# A two-helix minibinder against a DUF4160 protein

The target, a DUF4160 domain-containing protein from Bacteroidota: MPTFYVIDGVKIQLFFRDHNPPHFHAEFAEYKALIRIDDRQVLEGKLPKNKQKKILTWAKEHQEELMEIWLELQMTDED

The starting minibinder, 68 residues long: GLSVEEYERLVRRRIEELSRRFERFVDENDASDAELDAVGDAFFRAALQLLRQFRAFREAQRRAQAQD

A model of the two together, with the target as the first chain:
């Protein structure tokens, strides 16, 4: 699973051919969360509160780039 | 020249390689927050550039096929 960024030890990951809606994965130690790109809603899981705040701020600032990555990773779907 | 499918596999492999190098750097270093942010930004930009190049390649191939 490709890591595209790290904030405060939290890995930001996007999968090839991942399911909708457009989202990224955040991983810190045993914590994992799925976060929707267009509104930063936590779809599944959780992160420590201070980590989550930093992630959501960064994701808002890079929302267009995250959506671009998501869309390009779907274009690699050969199935 | 590469097919779209071959280029896609190359881009996928390169993205995964960049990711592994970045994760290794993060896991193996006691770098400051500023250093981690700078390295992370560089890896993020490199990955974006690869995906943008792939999109341009696919668009050019699509145009060539549609214009024949």
């Amino acid at each position: 699973m490709p890591t595209f960024y790290v904030i405060d030890g939290v890995k930001i990951q996007l999968f090839f051919r991942d399911h909708n809606p457009p989202h990224f994965h955040a991983e810190f130690a045993e914590y994992k969360a799925l976060i929707r790109i267009d509104d930063r809603q936590v779809l599944e899981g959780k992160l420590p509160k201070n980590k989550q705040k930093k992630i959501l701020t960064w994701a808002k600032e890079h929302q267009e780039e995250l959506m671009e990555i998501w869309l390009e990773l779907q274009m690699t779907d050969e199935d | 020249g590469l097919s779209v499918e071959e280029y896609e596999r190359l881009v996928r492999r390169r993205i995964e390689e960049l990711s592994r190098r970045f994760e290794r750097f993060v896991d193996e270093n006691d770098a400051s927050d500023a250093e981690l942010d700078a390295v992370g930004d560089a890896f993020f930009r490199a990955a974006l550039q690869l995906l943008r190049q792939f999109r341009a390649f696919r668009e050019a191939q699509r145009r060539a096929q549609a214009q024949d």

On one side of the target site lie Pro2, Thr3 and a strand running from Phe4 to Ile7, with Lys11 nearby. On the other, a helical surface mixes hydrophobic Trp58, Leu66 and Ile69 with His62 and acidic Glu65, Glu68 and Glu72. Loops add Phe16 and the stretch from Met75 to Glu78.

All structures and binding outcomes here are computational predictions, and none has been measured. Each design is made from the working design, the best so far, and compared with it. Mutations are always in the binder, and the residues they touch belong to the target.

## The loops around Phe16 and Met75

The first design changes glutamate 5 to arginine, glutamate 8 to glutamine and aspartate 37 to arginine. Glu5 has no stable partner, Glu8 grazes target Met75, and Asp37 grazes target Tyr5.

The modelled interface improves, and all three mutations are kept. Gln8 brushes Glu72, Met75 and Thr76, Arg37 remains marginal, and Arg5 lies near the like-charged target Arg17. Binder Asp41 gains a hydrogen bond to Tyr5, while binder Arg55 loses a salt bridge to Glu68. These mixed contacts explain little, but shedding three negative charges may suit an acidic site.

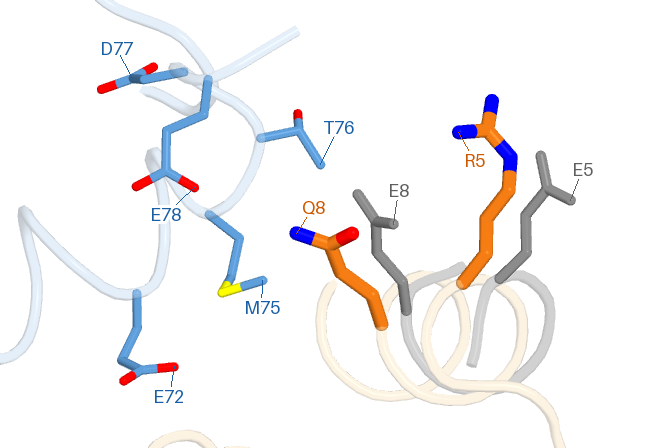
Glutamate 8 to glutamine and glutamate 5 to arginine, with old side chains gray, new ones orange, and target Glu72, Met75, Thr76, Asp77 and Glu78 blue. Dashes in these pictures mark polar contacts in a single prediction; some don't hold up in repeat predictions, and the text doesn't count them.

Next come glutamate 16 to isoleucine, leucine 36 to glutamine and phenylalanine 43 to leucine. Glu16 only skims target Phe16, and the other two make no lasting contact.

This design ranks higher and becomes the working design. Ile16 rests against Phe16, Leu43 reaches Phe4, and Gln36 brushes Val6 and Gly9. Binder Arg12 also gains a hydrogen bond to the Met75 backbone. Covering two aromatic rings with aliphatic side chains is a plausible benefit, though no mutation is tested alone.

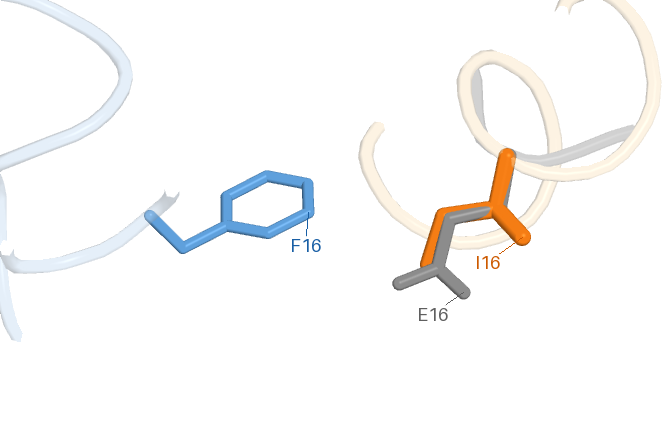
Glutamate 16 to isoleucine, beside target Phe16.

## The aromatic surfaces of Phe4, Phe16 and Trp58

Phenylalanine 44 to leucine is paired with arginine 55 to phenylalanine. Phe44 nestles among target Phe4, Trp58, His62, Glu65, Leu66 and Ile69, whereas Arg55 just reaches Glu68 and Glu72.

The pair is predicted to weaken binding and is dropped. Leu44 retains only Phe4, Phe55 skims Glu72 and Met75, and binder Arg58 loses its salt bridge to Glu72. Leucine is probably too small to fill the space the ring occupies.

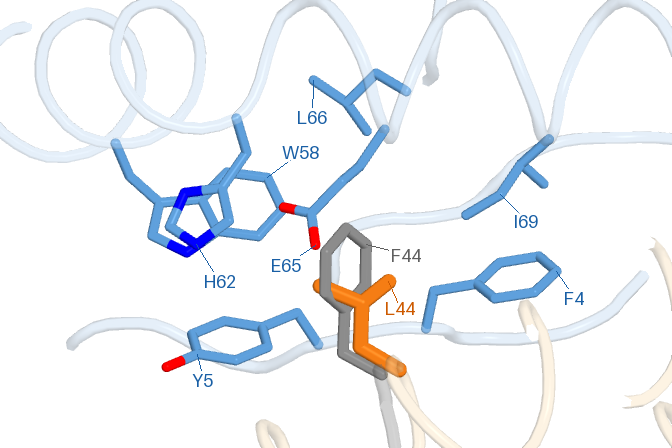
Phenylalanine 44 to leucine, among target Phe4, Trp58, His62, Glu65, Leu66 and Ile69.

Another design takes arginine 12 to phenylalanine, glutamate 23 to aspartate and alanine 47 to isoleucine. Arg12 lies on target Phe16 and hydrogen-bonds to the backbone of Leu73 and Met75. Glu23 hydrogen-bonds to Thr3, and Ala47 touches Phe4.

The ranking is essentially unchanged, so the working design stands. Phe12 contacts Phe16 and Leu73 without the hydrogen bonds, Asp23 adds a salt bridge to Lys11, and Ile47 meets Phe4. Binder Ile15 loses Pro2 and Phe4. The gains and losses may cancel.

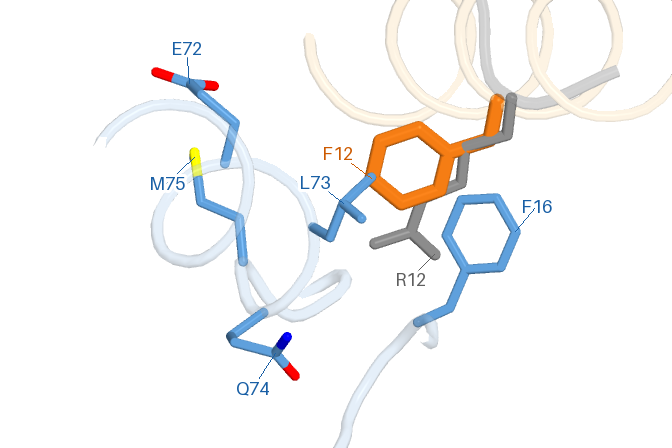
Arginine 12 to phenylalanine, with target Phe16 and Glu72 through Met75.

Alanine 47 to isoleucine returns, now with asparagine 29 to serine. Ala47 sits against target Phe4, while Asn29, in the binder's connecting loop, has no regular partner.

The result scores above the working design and replaces it. Ser29 stays clear of the target, and Ile47 contacts Phe4 as binder Ile15 and Phe44 give up that ring. The larger side chain may cover Phe4 better, a gain perhaps masked by its earlier companions, although an effect of the loop mutation cannot be excluded.

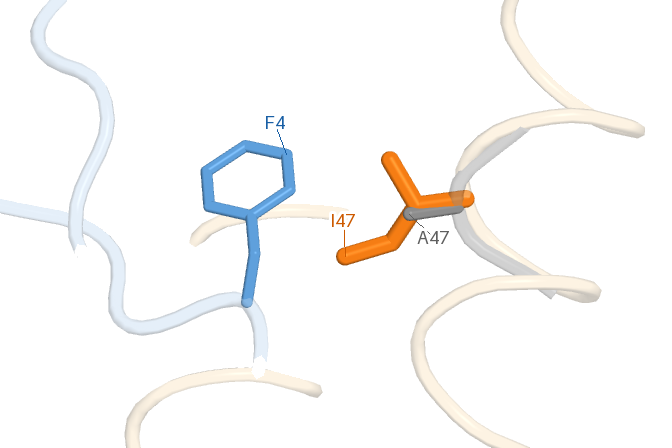
Alanine 47 to isoleucine, beside target Phe4.

The following mutations are arginine 5 to lysine, aspartate 27 to glutamine and phenylalanine 44 to tyrosine. Arg5 now hydrogen-bonds to the backbone of target Asp77, Asp27 forms a salt bridge with Lys11, and Phe44 occupies the helical pocket around Trp58.

The modelled interface deteriorates, and none is kept. Tyr44 hydrogen-bonds to Glu65 but loses His62 and Leu66, suggesting that its hydroxyl disturbs the ring's fit. Lys5 touches Asp77 without the hydrogen bond and Gln27 loses Lys11, so the cost may be shared.

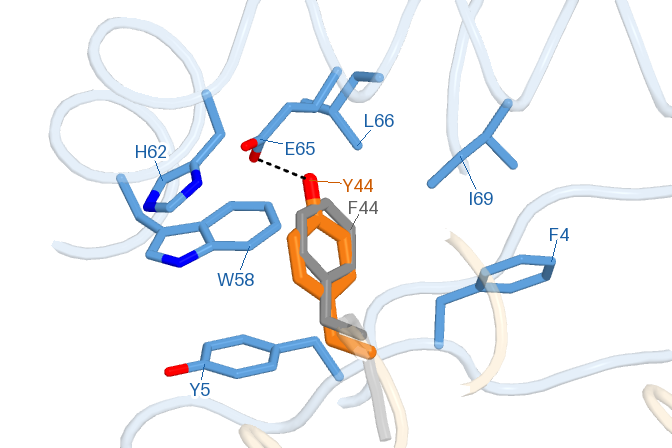
Phenylalanine 44 to tyrosine, among target Trp58, His62, Glu65, Leu66 and Ile69.

## The strand and its turn at Asp8

Valine 4 to isoleucine, aspartate 33 to leucine and valine 39 to alanine are made together. Neither valine engages the target consistently. Asp33 hydrogen-bonds to the backbone of target Asp8, close to that residue's negative charge.

The design scores about level and is not adopted. Leu33 grazes Asp8 and Gly9, while Ile4 and Ala39 remain unengaged. Relief of charge repulsion may offset the lost hydrogen bond.

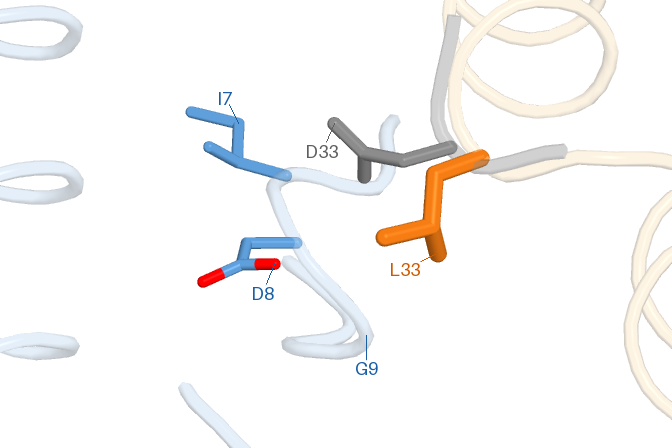
Aspartate 33 to leucine, near target Ile7, Asp8 and Gly9.

The next design combines aspartate 33 to tryptophan, aspartate 41 to glutamate and leucine 48 to alanine. Asp33 meets target Asp8, Asp41 hydrogen-bonds to Tyr5, and Leu48 lies across Glu65 and Ile69.

It ranks far lower and is discarded. Trp33 rests on Ile7 and Asp8, and Glu41 preserves the Tyr5 bond, but Ala48 scarcely reaches Ile69. Binder Arg37 also loses its Tyr5 hydrogen bond and its contact with Ile7. A gap at position 48 is a likely contributor, alongside this disturbance at the strand.

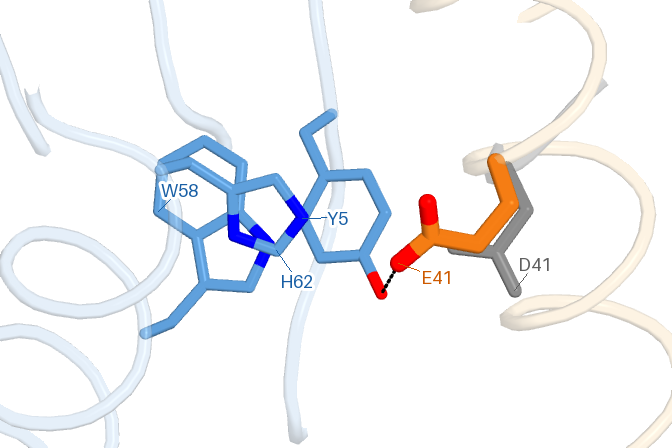
Aspartate 41 to glutamate, with target Tyr5, Trp58 and His62.

Three side chains then shrink: isoleucine 15 to valine, valine 26 to alanine and aspartate 41 to serine. The originals contact target Pro2, Val6 and Tyr5, respectively.

This set is expected to hurt binding greatly and is left behind. Val15 touches both Pro2 and Phe4, but Ala26 loses Val6 and Ser41 lacks the Tyr5 hydrogen bond. Binder Phe22 loses Tyr5 as well, which points to a looser hold on the strand.

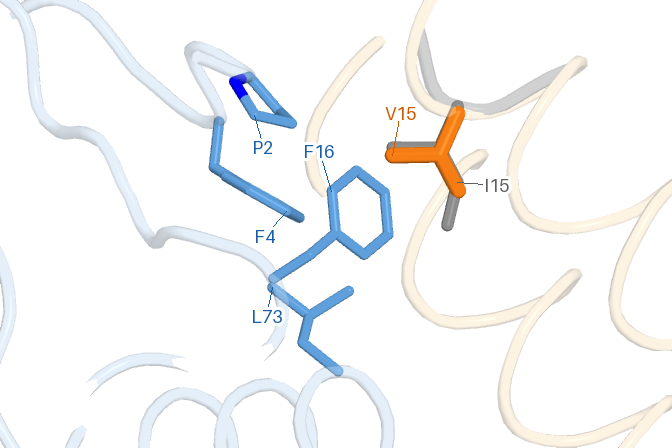
Isoleucine 15 to valine, with target Pro2, Phe4, Phe16 and Leu73.

## Glu68 and the strand face at Val6

Aspartate 33 to alanine accompanies arginine 52 to asparagine. Asp33 bonds to the target's Asp8 backbone, and Arg52 lies along Glu68 in a salt bridge.

The modelled interface deteriorates sharply, leaving the working design in place. Ala33 has no partner, Asn52 hardly reaches Glu68, and binder Arg37 loses Ile7. Since position 33 accepted leucine with little net change, the missing salt bridge is the likelier cause: asparagine has neither arginine's reach nor its charge.

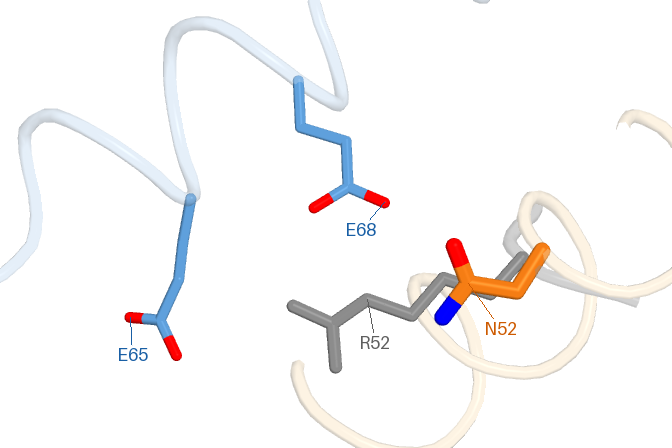
Arginine 52 to asparagine, beside target Glu65 and Glu68.

A further design changes phenylalanine 22 to leucine, leucine 48 to alanine and arginine 52 to lysine. Phe22 spans target Thr3, Tyr5 and Val6, Leu48 covers Glu65 and Ile69, and Arg52 pairs with Glu68.

It scores far below the working design and is set aside. Leu22 loses Val6, and neither Ala48 nor Lys52 holds a stable contact. Losing these neighbouring holds on the target helix probably matters, and positive charge alone does not preserve the salt bridge here.

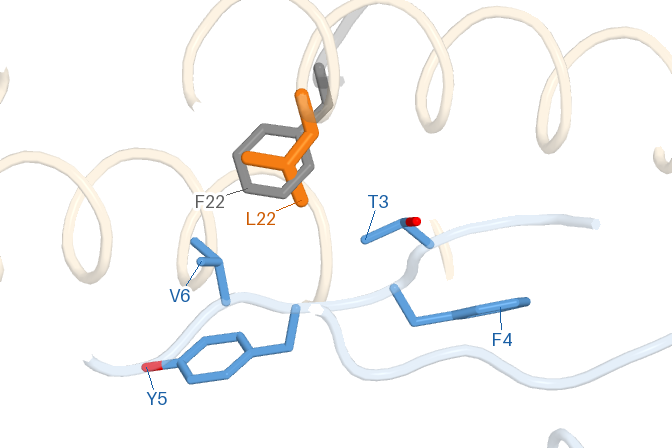
Phenylalanine 22 to leucine, over target Thr3 through Val6.

Phenylalanine 22 to tyrosine is tried with aspartate 41 to tryptophan and arginine 52 to histidine. Beforehand, Phe22 covers the target strand, Asp41 bonds to Tyr5, and Arg52 bridges to Glu68.

Binding is predicted to weaken markedly, and the mutations are dropped. Tyr22 keeps the ring's contacts and adds a hydrogen bond to the Val6 backbone. Trp41, however, leaves Tyr5 for His62, and His52 offers Glu68 a hydrogen bond in place of the salt bridge. These two exchanges seem the more probable liabilities.

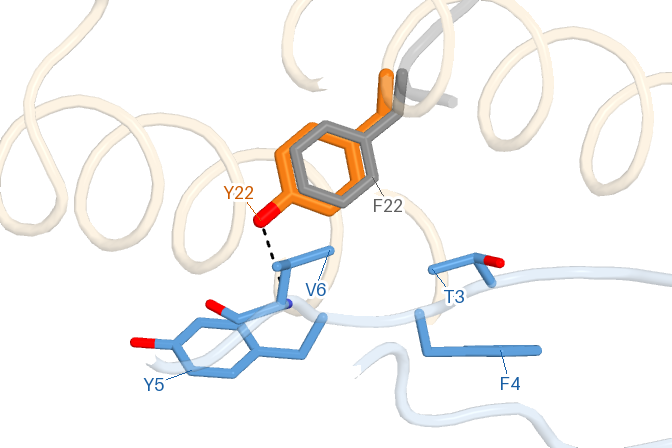
Phenylalanine 22 to tyrosine, over target Thr3 through Val6.

Next, phenylalanine 22 to glutamate joins glutamine 36 to arginine. Phe22 contacts target Thr3, Tyr5 and Val6, while Gln36 merely brushes Val6.

The design ranks lower and is not retained. Glu22 keeps only Val6, and Arg36 finds no lasting partner. A flexible, charged side chain presumably covers the strand less well than a broad ring.

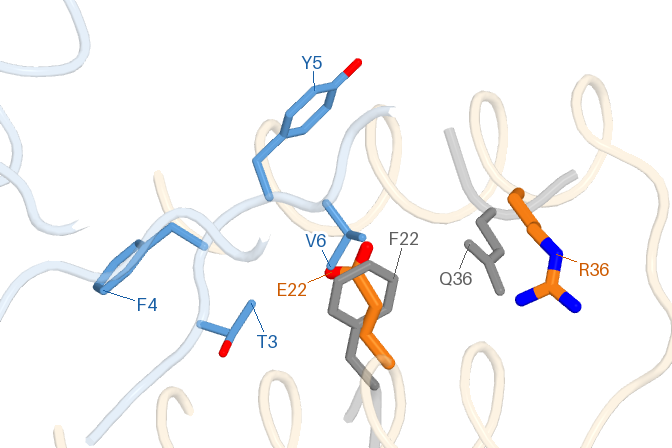
Phenylalanine 22 to glutamate and glutamine 36 to arginine, with target Thr3 through Val6.

## Between Thr3 and the helical surface

Leucine 43 to phenylalanine, leucine 48 to phenylalanine and arginine 58 to valine form the next set. Leu43 touches target Phe4, Leu48 covers Glu65 and Ile69, and Arg58 pairs with Glu72 while resting on Met75.

The set scores far lower and is rejected. Phe43 and Val58 disengage, and Phe48 trades Ile69 for Glu68. Leucine appears to fit both positions better than a bulky ring, though the lost salt bridge may also account for the decline.

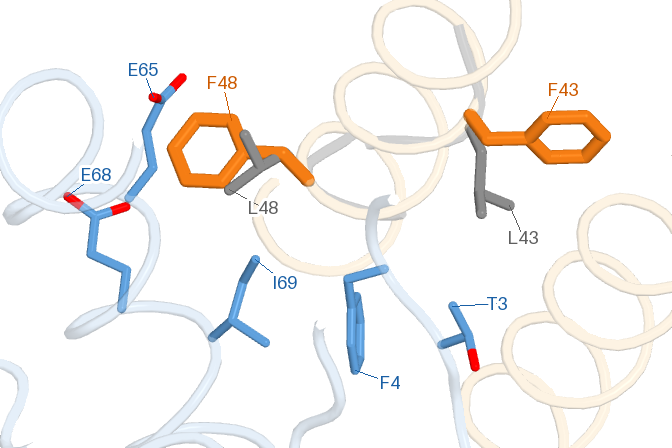
Leucines 48 and 43 to phenylalanine, with target Thr3, Phe4, Glu65, Glu68 and Ile69.

Another design makes serine 19 to alanine, glutamate 23 to lysine and phenylalanine 44 to histidine. Ser19 and Glu23 both hydrogen-bond to target Thr3, and Phe44 fills the helical pocket.

It ranks far below the working design, which stays. The binder cannot be placed reliably, so its new contacts are unknown. Changing both Thr3 partners while making the pocket residue more polar may undermine both binder helices' attachment at once.

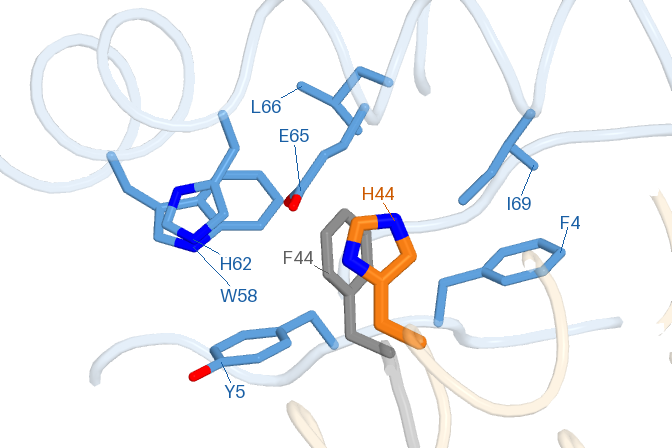
Phenylalanine 44 to histidine, with target Trp58, His62, Glu65, Leu66 and Ile69.

Arginine 5 to tyrosine comes with isoleucine 47 to lysine and arginine 55 to tyrosine. Arg5 bonds to the backbone of target Asp77, Ile47 covers Phe4, and Arg55 skims Glu68 and Glu72.

The combination is expected to hurt substantially and is not kept. Lys47 still touches Phe4 and hydrogen-bonds to the Thr3 backbone, Tyr5 contacts Asp77 without the bond, and Tyr55 grazes Glu72. Binder Leu43 loses Phe4, and binder Asp27 loses its Lys11 salt bridge. Placing a charge in hydrophobic surroundings may cost more than the new bond repays, although that mutation is not isolated.

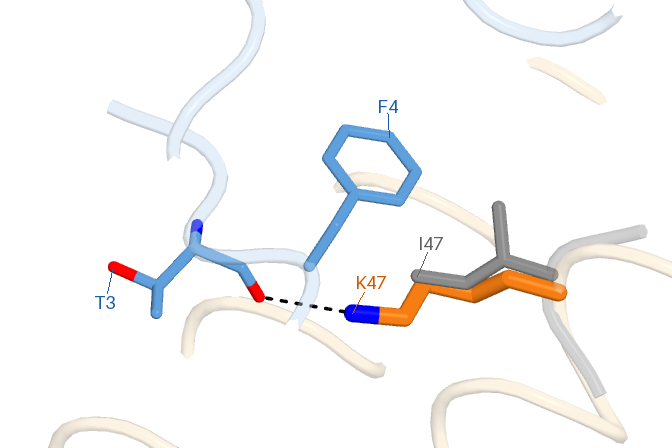
Isoleucine 47 to lysine, beside target Thr3 and Phe4.

## The whole interface

The best design overall is the fifth, which ranks far above the start: GLSVREYQRLVRRRIIELSRRFERFVDESDASDAEQRAVGDALFRAILQLLRQFRAFREAQRRAQAQD

It carries the new binder residues Arg5, Gln8, Ile16, Ser29, Gln36, Arg37, Leu43 and Ile47, and its interface is predicted with confidence.

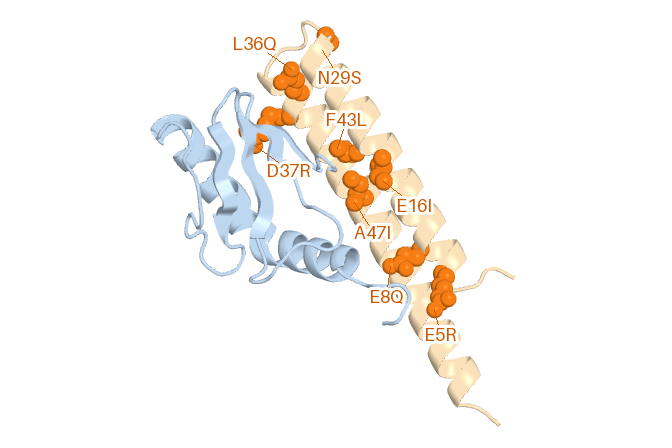
The final complex, with the target pale blue, the binder pale orange and side chains that differ from the start as orange spheres.

Because the mutations come in groups, preferences at single positions are inferences. The predictions favor a closely fitted hydrophobic centre: binder Phe44 in the target's Trp58 pocket, Leu48 on Ile69, and an aromatic ring at 22 with Val26 over the strand at Val6. They also favor aliphatic side chains at binder positions 43 and 47 against target Phe4, and at 16 against target Phe16.

Around that centre, they favor binder Ser19 and Glu23 hydrogen-bonded to target Thr3, binder Arg37 and Asp41 at target Tyr5, and binder Arg52 and Arg58 paired with target Glu68 and Glu72. Binder positions 4, 33 and 39 appear more tolerant. The changes to avoid, by these predictions, are smaller or more polar residues at 22 and 44, alanine or a ring at 48, a charge at 47, loss of the Tyr5 bond at 41, and replacement of Arg52.